Interviewer: Which surface of the target does this binder cover?

Designer: A nanobody sits against a helix near the C-terminus of a methylated-DNA--[protein]-cysteine S-methyltransferase from Pseudomonadota, and over the neighbouring loops. All structures and changes in binding here are computed, not measured.

Interviewer: The target's sequence is MKKTDQQCDVVFSTDLATIGLRFAGSKLIRVKYLDKQSAERALKTSQKAPPGKIAEAVKTKIEKYLEPGSKSKSIKVDVLLNVTPFQGEVLKQLQEIPYGETRSYGEIAKILKTSARAVGNACRNNPVPIIIPCHRVVAASGIGGYDGAKSGELLTIKRKLLMREGVSL

The starting nanobody, numbered sequentially along its chain, is QVQLQESGGGLVQPGGSLRLSCIASGRTFSIDAMGWFRQVPGKERTFVSGIFTGNDDTYYVNSVKGRFTISRDRAKNTVYLQMNSLKPEDTAVYYCAALLSDLRGMYWGQGTQVTVSS

The predicted pose of the binder on its target:
Amino acid sequence: MKKTDQQCDVVFSTDLATIGLRFAGSKLIRVKYLDKQSAERALKTSQKAPPGKIAEAVKTKIEKYLEPGSKSKSIKVDVLLNVTPFQGEVLKQLQEIPYGETRSYGEIAKILKTSARAVGNACRNNPVPIIIPCHRVVAASGIGGYDGAKSGELLTIKRKLLMREGVSL
Amino acid sequence: QVQLQESGGGLVQPGGSLRLSCIASGRTFSIDAMGWFRQVPGKERTFVSGIFTGNDDTYYVNSVKGRFTISRDRAKNTVYLQMNSLKPEDTAVYYCAALLSDLRGMYWGQGTQVTVSS
Repeated sequence: MKKTDQQCDVVFSTDLATIGLRFAGSKLIRVKYLDKQSAERALKTSQKAPPGKIAEAVKTKIEKYLEPGSKSKSIKVDVLLNVTPFQGEVLKQLQEIPYGETRSYGEIAKILKTSARAVGNACRNNPVPIIIPCHRVVAASGIGGYDGAKSGELLTIKRKLLMREGVSL
Repeated sequence: QVQLQESGGGLVQPGGSLRLSCIASGRTFSIDAMGWFRQVPGKERTFVSGIFTGNDDTYYVNSVKGRFTISRDRAKNTVYLQMNSLKPEDTAVYYCAALLSDLRGMYWGQGTQVTVSS
């Protein structure tokens, strides 16, 4: 369990965050926001095996997409998701949220005939944030949590993403 | 409810400078971020710069880095955009925006016109 969660094939910093990527073959399987300590550990491990051409290309796509003035409204990366059928349905709904828009956990829950808590859990366990835009899901009474956190650096990342997108009320 | 009031727009020659101001007023909501967007007629409003109230971290679109500086005065609930080395491409309506911690989305000002031409 913890072995695979700590390994990253590529680690890089952006204005938004320090990001780790993990691949299975040519397909992206994990995007992680790294704190300072995790970034140092992951960087040390990944320097022994430089990224291949596909990993470098995906890194570049993410870097360009996350540039603060980027006009790109979407990002397409080949992903491999090992998720439950229910989580897959939630992630599909997230992919339909346009750039600059948000949905509530309750709205998605109505569509999928489930609870807002279940949708929230699926969003927290999104293996590829940024690529699948879980940051666009908010609580009915505010911005909500992000990547399992309600405050701190991860919520700051959600705020930056929403701010740059100019989200509508 | 938050109200945003912009000022400082105008006509300026290429290479000139302008300073935009935006005052936030209204209820005592926590503002997570303030910033500036701009809109050219017939096009979508696009992000220019932002400042985050927790740590004063700043954010700029690449086309304005080194030329524009965002800052704020905490005591006055005011955000500024100092615009130097202005180009005709900077011509737009500039909107102040605020992201509130308790609400989904952004509040917007009325806009102020910036025109850069000979």

Would mutating methionine 106 to serine strengthen the binder's grip?

Designer: Met106, in CDR3, lies against the target's Met163, Gly166 and Val167, and its backbone hydrogen-bonds to Val167. The predicted grip is far weaker, with no reliable placement for the mutant. Serine is probably too small and polar for this greasy patch.

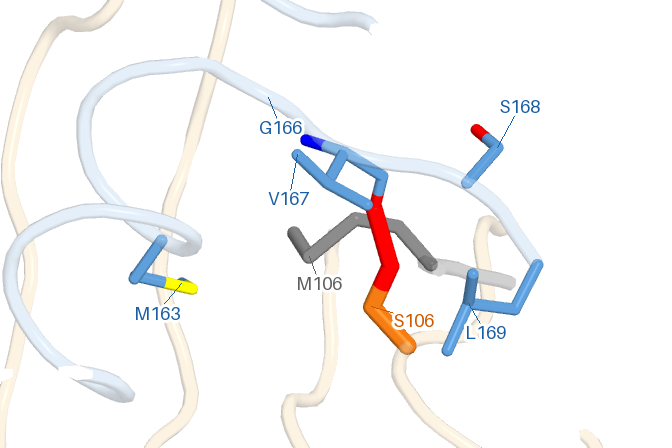
Methionine 106 to serine near Met163, Gly166 and Val167, with the old side chain gray, the new one orange and target residues blue. These views use one predicted model apiece and draw its polar contacts as dashes; the text follows the consensus of the predictions, so the two can differ.

Interviewer: What would you anticipate from tyrosine 107 to tryptophan?

Designer: The binder's Tyr107 rests on the target's Leu169. A steep predicted decline, again without a dependable pose. The larger ring may not fit.

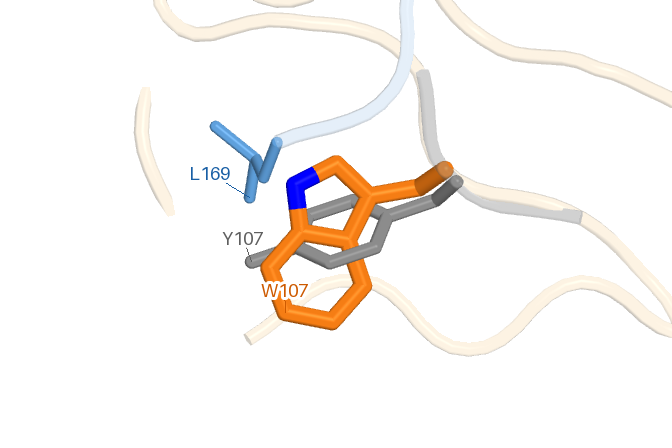
Tyrosine 107 to tryptophan beside the target's Leu169.

Interviewer: Is binding gained or reduced with leucine 103 to arginine?

Designer: Leu103, in CDR3, only grazes the target's Gly142. Gained, in the prediction, making this the best design so far. Arginine just brushes Ser141 through Ile143, but the binder's Leu99 now meets Ile143, its Tyr59 meets Arg164, and its Arg104 forms a salt bridge with the target's Glu107. The benefit may come from the loop resettling.

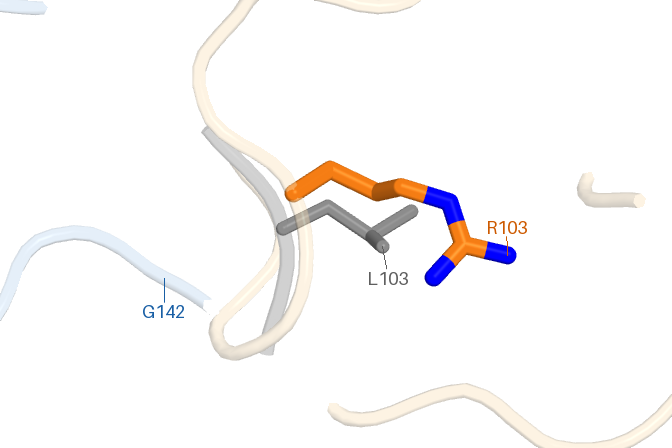
Leucine 103 to arginine beside the target's Gly142.

Interviewer: Will leucine 99 to glutamine, with arginine 103 to asparagine, let the binder engage more strongly?

Designer: Leu99 sits against the target's Ile143 and Arg159, while Arg103 skims the loop around Gly142. Far less strongly, by prediction, and the mutant has no convincing pose. Losing a hydrophobic contact could explain it, but the mutations aren't separated.

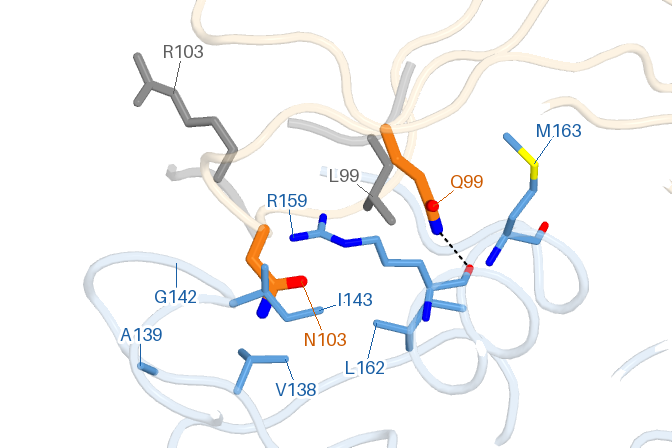
Leucine 99 to glutamine and arginine 103 to asparagine near the target's Gly142, Ile143 and Arg159.

Interviewer: Does aspartate 32 to leucine weaken the interaction?

Designer: Asp32, in CDR1, forms a salt bridge with the target's Arg159. Yes, the modelled interaction weakens greatly, leaving the placement uncertain. Leucine cannot pair with that positive charge, which is the likely cost.

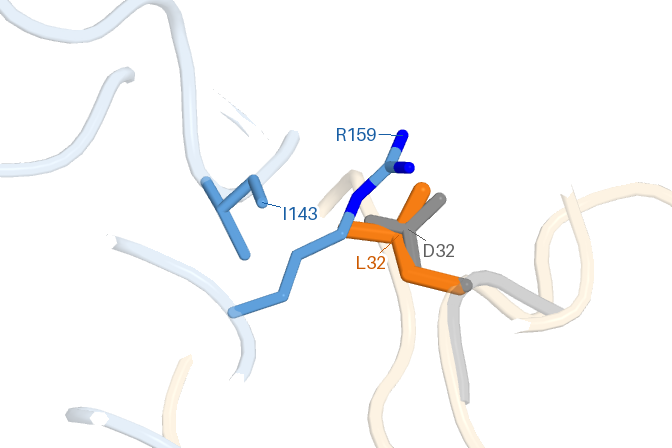
Aspartate 32 to leucine, laid onto the earlier pose, near the target's Ile143 and Arg159.

Interviewer: Would serine 101 to aspartate, plus aspartate 102 to proline, strengthen the grip?

Designer: Both CDR3 residues lightly touch the target around Ser141 and Gly142. No, the predicted grip weakens. Pro102 reaches Val138, Ile143 and Leu162, but Asp101 finds no lasting partner. The binder's Phe37, Tyr59 and Val61 lose contacts, and its Lys43 approaches the target's like-charged Lys71, suggesting that the whole nanobody shifts unfavorably.

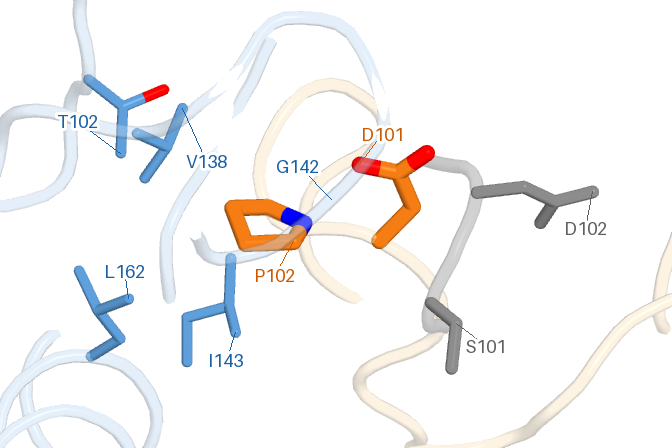
Serine 101 to aspartate and aspartate 102 to proline near the target's Val138, Ile143 and Leu162, with the old binder laid onto the new pose.

Interviewer: What do you expect from tyrosine 59 to methionine with leucine 100 to alanine?

Designer: Tyr59, in CDR2, contacts the target's Asp15, Pro68, Lys160 and Arg164, while Leu100 has no steady partner. A large predicted improvement, so this becomes the best design so far. Met59 lies against Leu16, Pro68 and Lys160, and the binder's Arg103 gains Leu169. Flexible methionine may suit this nonpolar spot better, though Ala100, still without a partner, could help indirectly.

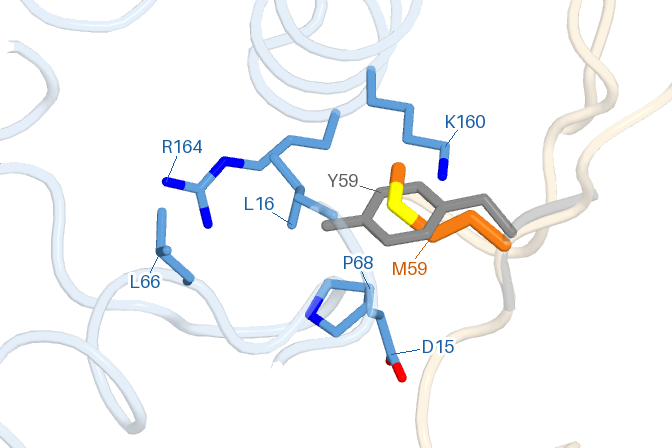
Tyrosine 59 to methionine among the target's Asp15, Leu16, Pro68, Lys160 and Arg164.

Interviewer: Is binding gained or reduced with methionine 59 to valine?

Designer: Met59 spans the target's Leu16, Pro68 and Lys160. Reduced, the prediction says. Valine keeps only Pro68, and the binder's Phe52 loses Arg159. This position seems to need reach as well as hydrophobicity.

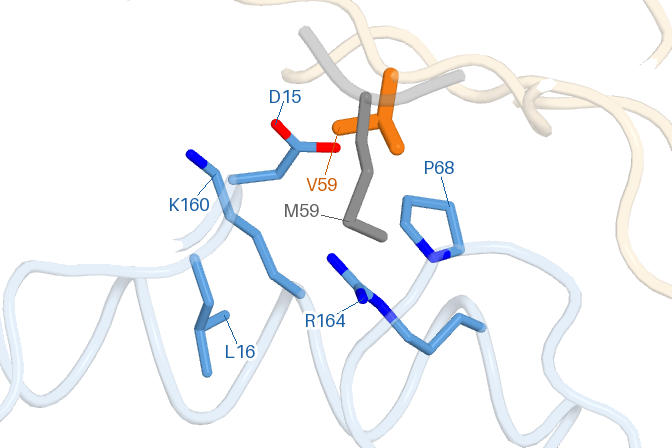
Methionine 59 to valine near the target's Leu16, Pro68 and Lys160.

Interviewer: Will methionine 106 to leucine make the binder engage more strongly?

Designer: Met106 still covers the target's Met163, Gly166 and Val167. No, about as strongly in the model, so methionine stays. Leucine loses the packing with Val167 but keeps the backbone hydrogen bond and the other contacts. Unlike serine, it apparently supplies enough nonpolar bulk.

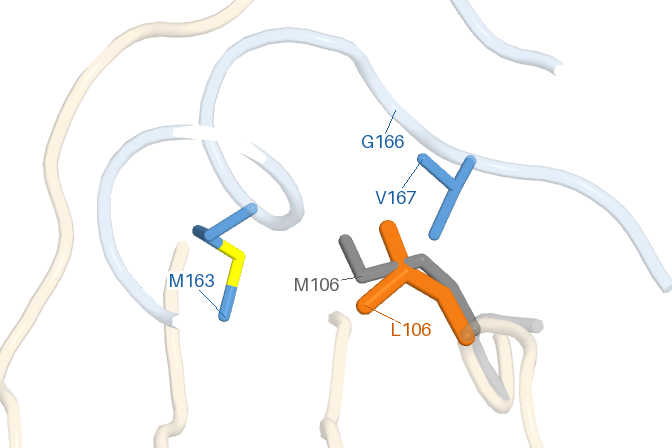
Methionine 106 to leucine against the target's Met163, Gly166 and Val167.

Interviewer: Does combining aspartate 32 to asparagine, alanine 33 to proline and glycine 35 to leucine weaken the interaction?

Designer: In CDR1, Asp32 pairs with the target's Arg159, Ala33 rests on Met163, and Gly35 grazes it. Yes, severely in the prediction, with no trustworthy pose. Lost charge, a constrained backbone or crowding could each be responsible.

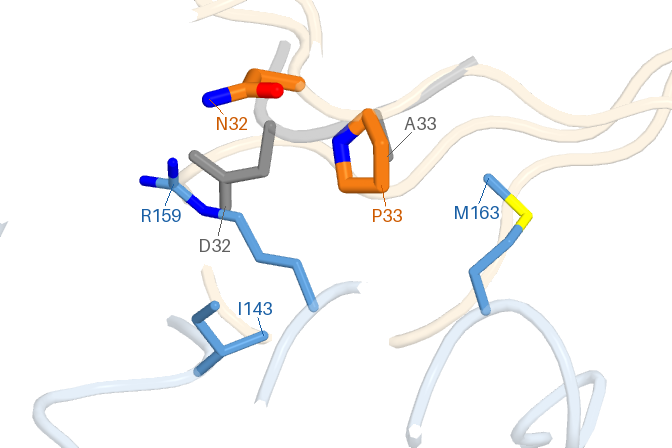
Aspartate 32 to asparagine and alanine 33 to proline, laid onto the earlier pose, near the target's Arg159 and Met163.

Interviewer: Would leucine 99 to arginine strengthen the grip?

Designer: Leu99 nestles against the target's Ile143 and Arg159. No, the computed grip is much weaker and the mutant cannot be placed reliably. A positive charge probably sits badly between a hydrophobic residue and another arginine.

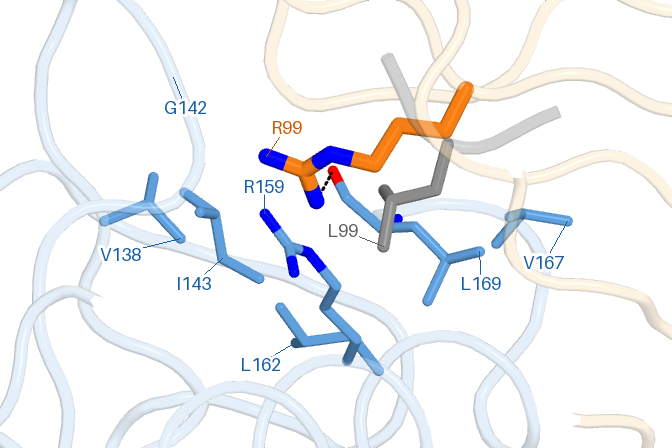
Leucine 99 to arginine near the target's Ile143, Arg159 and Leu162.

Interviewer: What would you anticipate from aspartate 32 to leucine with alanine 33 to isoleucine?

Designer: These residues meet the target's Arg159 and Met163, respectively. A sharp predicted decline, with no settled pose. Leu32 did that alone, so this says little about Ile33.

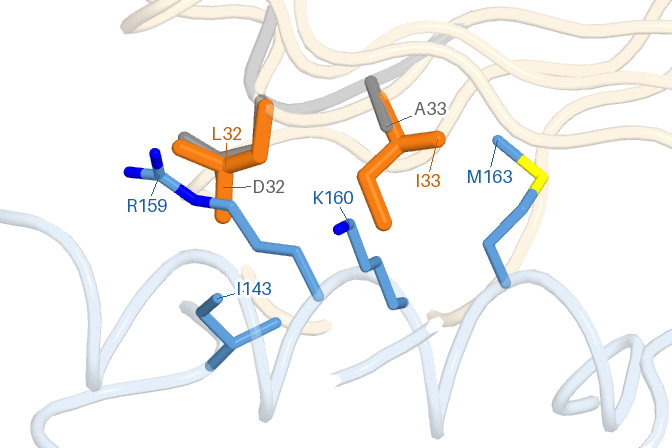
Aspartate 32 to leucine and alanine 33 to isoleucine, laid onto the earlier pose, near the target's Arg159 and Met163.

Interviewer: Is binding gained or reduced with alanine 97 to glycine?

Designer: Ala97, at the base of CDR3, hardly reaches the target's Met163. Neither; predicted binding is essentially unchanged, and alanine stays. Glycine is equally peripheral. The binder's Leu99 gains Leu162 while its Met59 loses Pro68, perhaps an even trade.

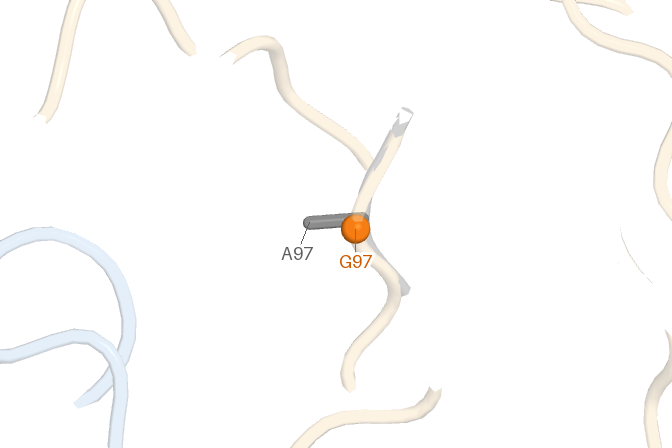
Alanine 97 to glycine, with no target residue close enough to be drawn.

Interviewer: Will alanine 33 to isoleucine, with methionine 106 to leucine, let the binder engage more strongly?

Designer: Both residues touch the target's Met163, and Met106 also covers Gly166 and Val167. No, far less strongly in the model. Ile33 adds Arg159 and Leu106 keeps its backbone bond, but the binder's Phe52 slips from Met163 toward Thr156, Phe47 loses Arg164, and Asp57 loses its salt bridge with Lys160. Since Leu106 alone was neutral, I suspect Ile33 crowds Phe52.

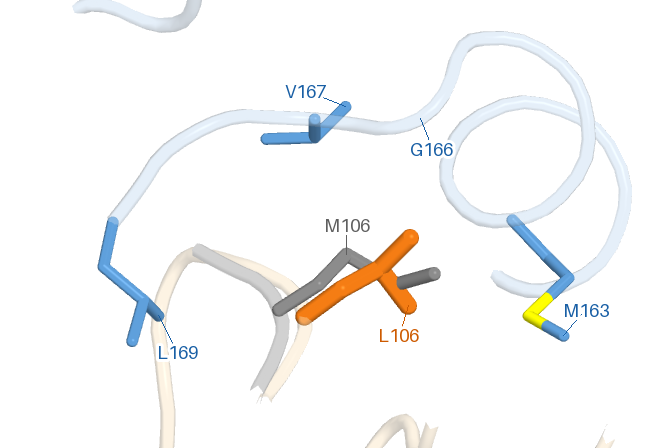
Methionine 106 to leucine in this double mutant, beside the target's Met163, Gly166 and Val167.

Interviewer: Do alanine 33 to isoleucine, phenylalanine 52 to leucine and methionine 106 to leucine together weaken the interaction?

Designer: Ala33 and Met106 flank the target's Met163, and Phe52, in CDR2, lies across Arg159, Lys160 and Met163. No, the predicted interaction tightens, giving a new best design so far. Ile33 covers Arg159 and Met163, Leu52 touches only Lys160, and Leu106 keeps methionine's contacts. The binder's Arg104 gains a hydrogen bond to Thr102, although its Asp57 loses Lys160 and its Met59 loses Pro68. Only Leu52 distinguishes this mutant from the previous one, so it likely makes room for isoleucine.

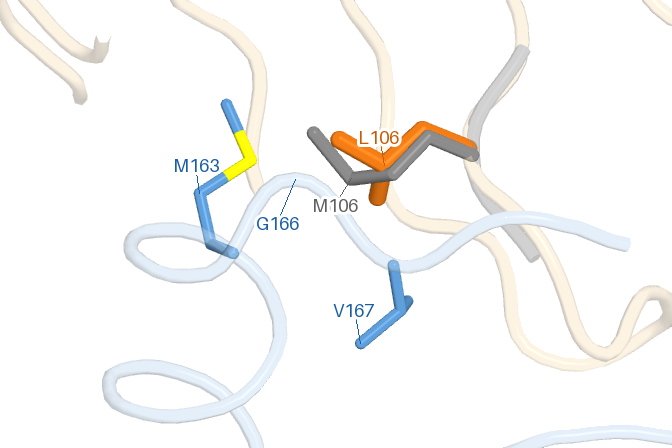
Methionine 106 to leucine in this triple mutant, beside the target's Met163, Gly166 and Val167.

Interviewer: Would methionine 34 to glutamine, arginine 104 to valine and leucine 106 to methionine strengthen the grip?

Designer: Met34 grazes the target's Met163, and Leu106 covers its usual patch. Arg104 hydrogen-bonds to the target's Thr102, pairs with its Glu107 and lies along Val138, Ala140 and Gly142. No, the predicted grip is much weaker. Gln34 and Met106 keep similar contacts, but Val104 loses the polar bonds, and the binder's Ile33 loses Arg159. Removing arginine is the likeliest cause, though glutamine might also disturb the nanobody's core.

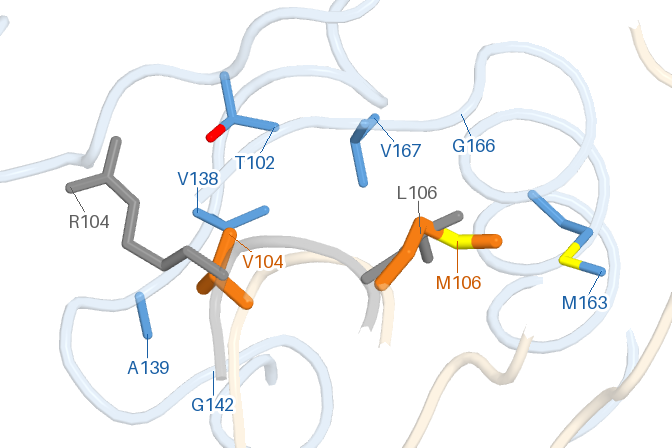
Arginine 104 to valine and leucine 106 to methionine near the target's Thr102, Val138, Gly142 and Met163.

Interviewer: What do you expect from alanine 100 to threonine, aspartate 102 to phenylalanine and leucine 106 to isoleucine?

Designer: Ala100 brushes the target's Ile143, Asp102 skims Ser141 and Gly142, and Leu106 covers Met163, Gly166 and Val167. A predicted decline. Thr100 and Phe102 remain marginal, Ile106 loses packing with Val167, and the binder's Leu52 gains Thr156. These small shifts don't clearly explain the result.

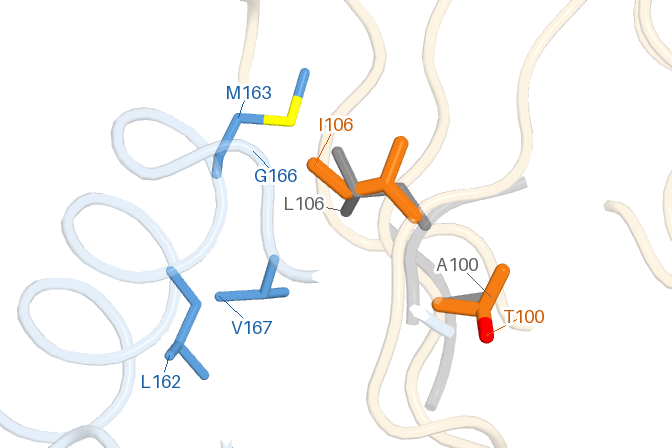
Leucine 106 to isoleucine and alanine 100 to threonine, with the target's Leu162, Met163, Gly166 and Val167.

Interviewer: Which design comes out best overall?

Designer: The one carrying Ile33, Leu52, Met59, Ala100, Arg103 and Leu106. It is predicted to bind far better than the start, with a confidently modelled interface.

Its sequence is QVQLQESGGGLVQPGGSLRLSCIASGRTFSIDIMGWFRQVPGKERTFVSGILTGNDDTMYVNSVKGRFTISRDRAKNTVYLQMNSLKPEDTAVYYCAALASDRRGLYWGQGTQVTVSS

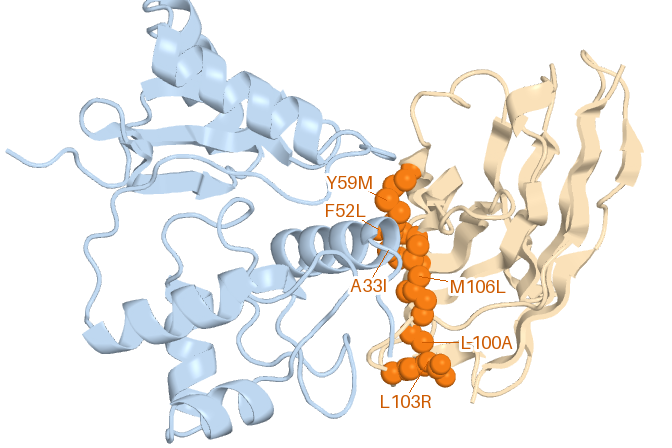
The final complex, with the target pale blue, the binder pale orange and side chains that differ from the start as orange spheres.

Interviewer: So what does this target want from a binder?

Designer: The predictions favor a hydrophobic cover over the target's Met163, supplied by the binder's Ile33, Phe37, Phe47, Leu99 and Leu106. Methionine also serves at 106, and isoleucine at 33 needs the smaller leucine at 52. Position 59 favors a long, flexible nonpolar side chain.

Around that core, they favor Asp32 facing the target's Arg159, Arg104 reaching its Thr102 and Glu107, and arginine at binder position 103 beside its Ile143. Avoid removing the charges at 32 and 104, putting polar residues at 99 or 106, shortening 59 to valine, enlarging 107 to tryptophan, or adding bulk at 33 without making room for it.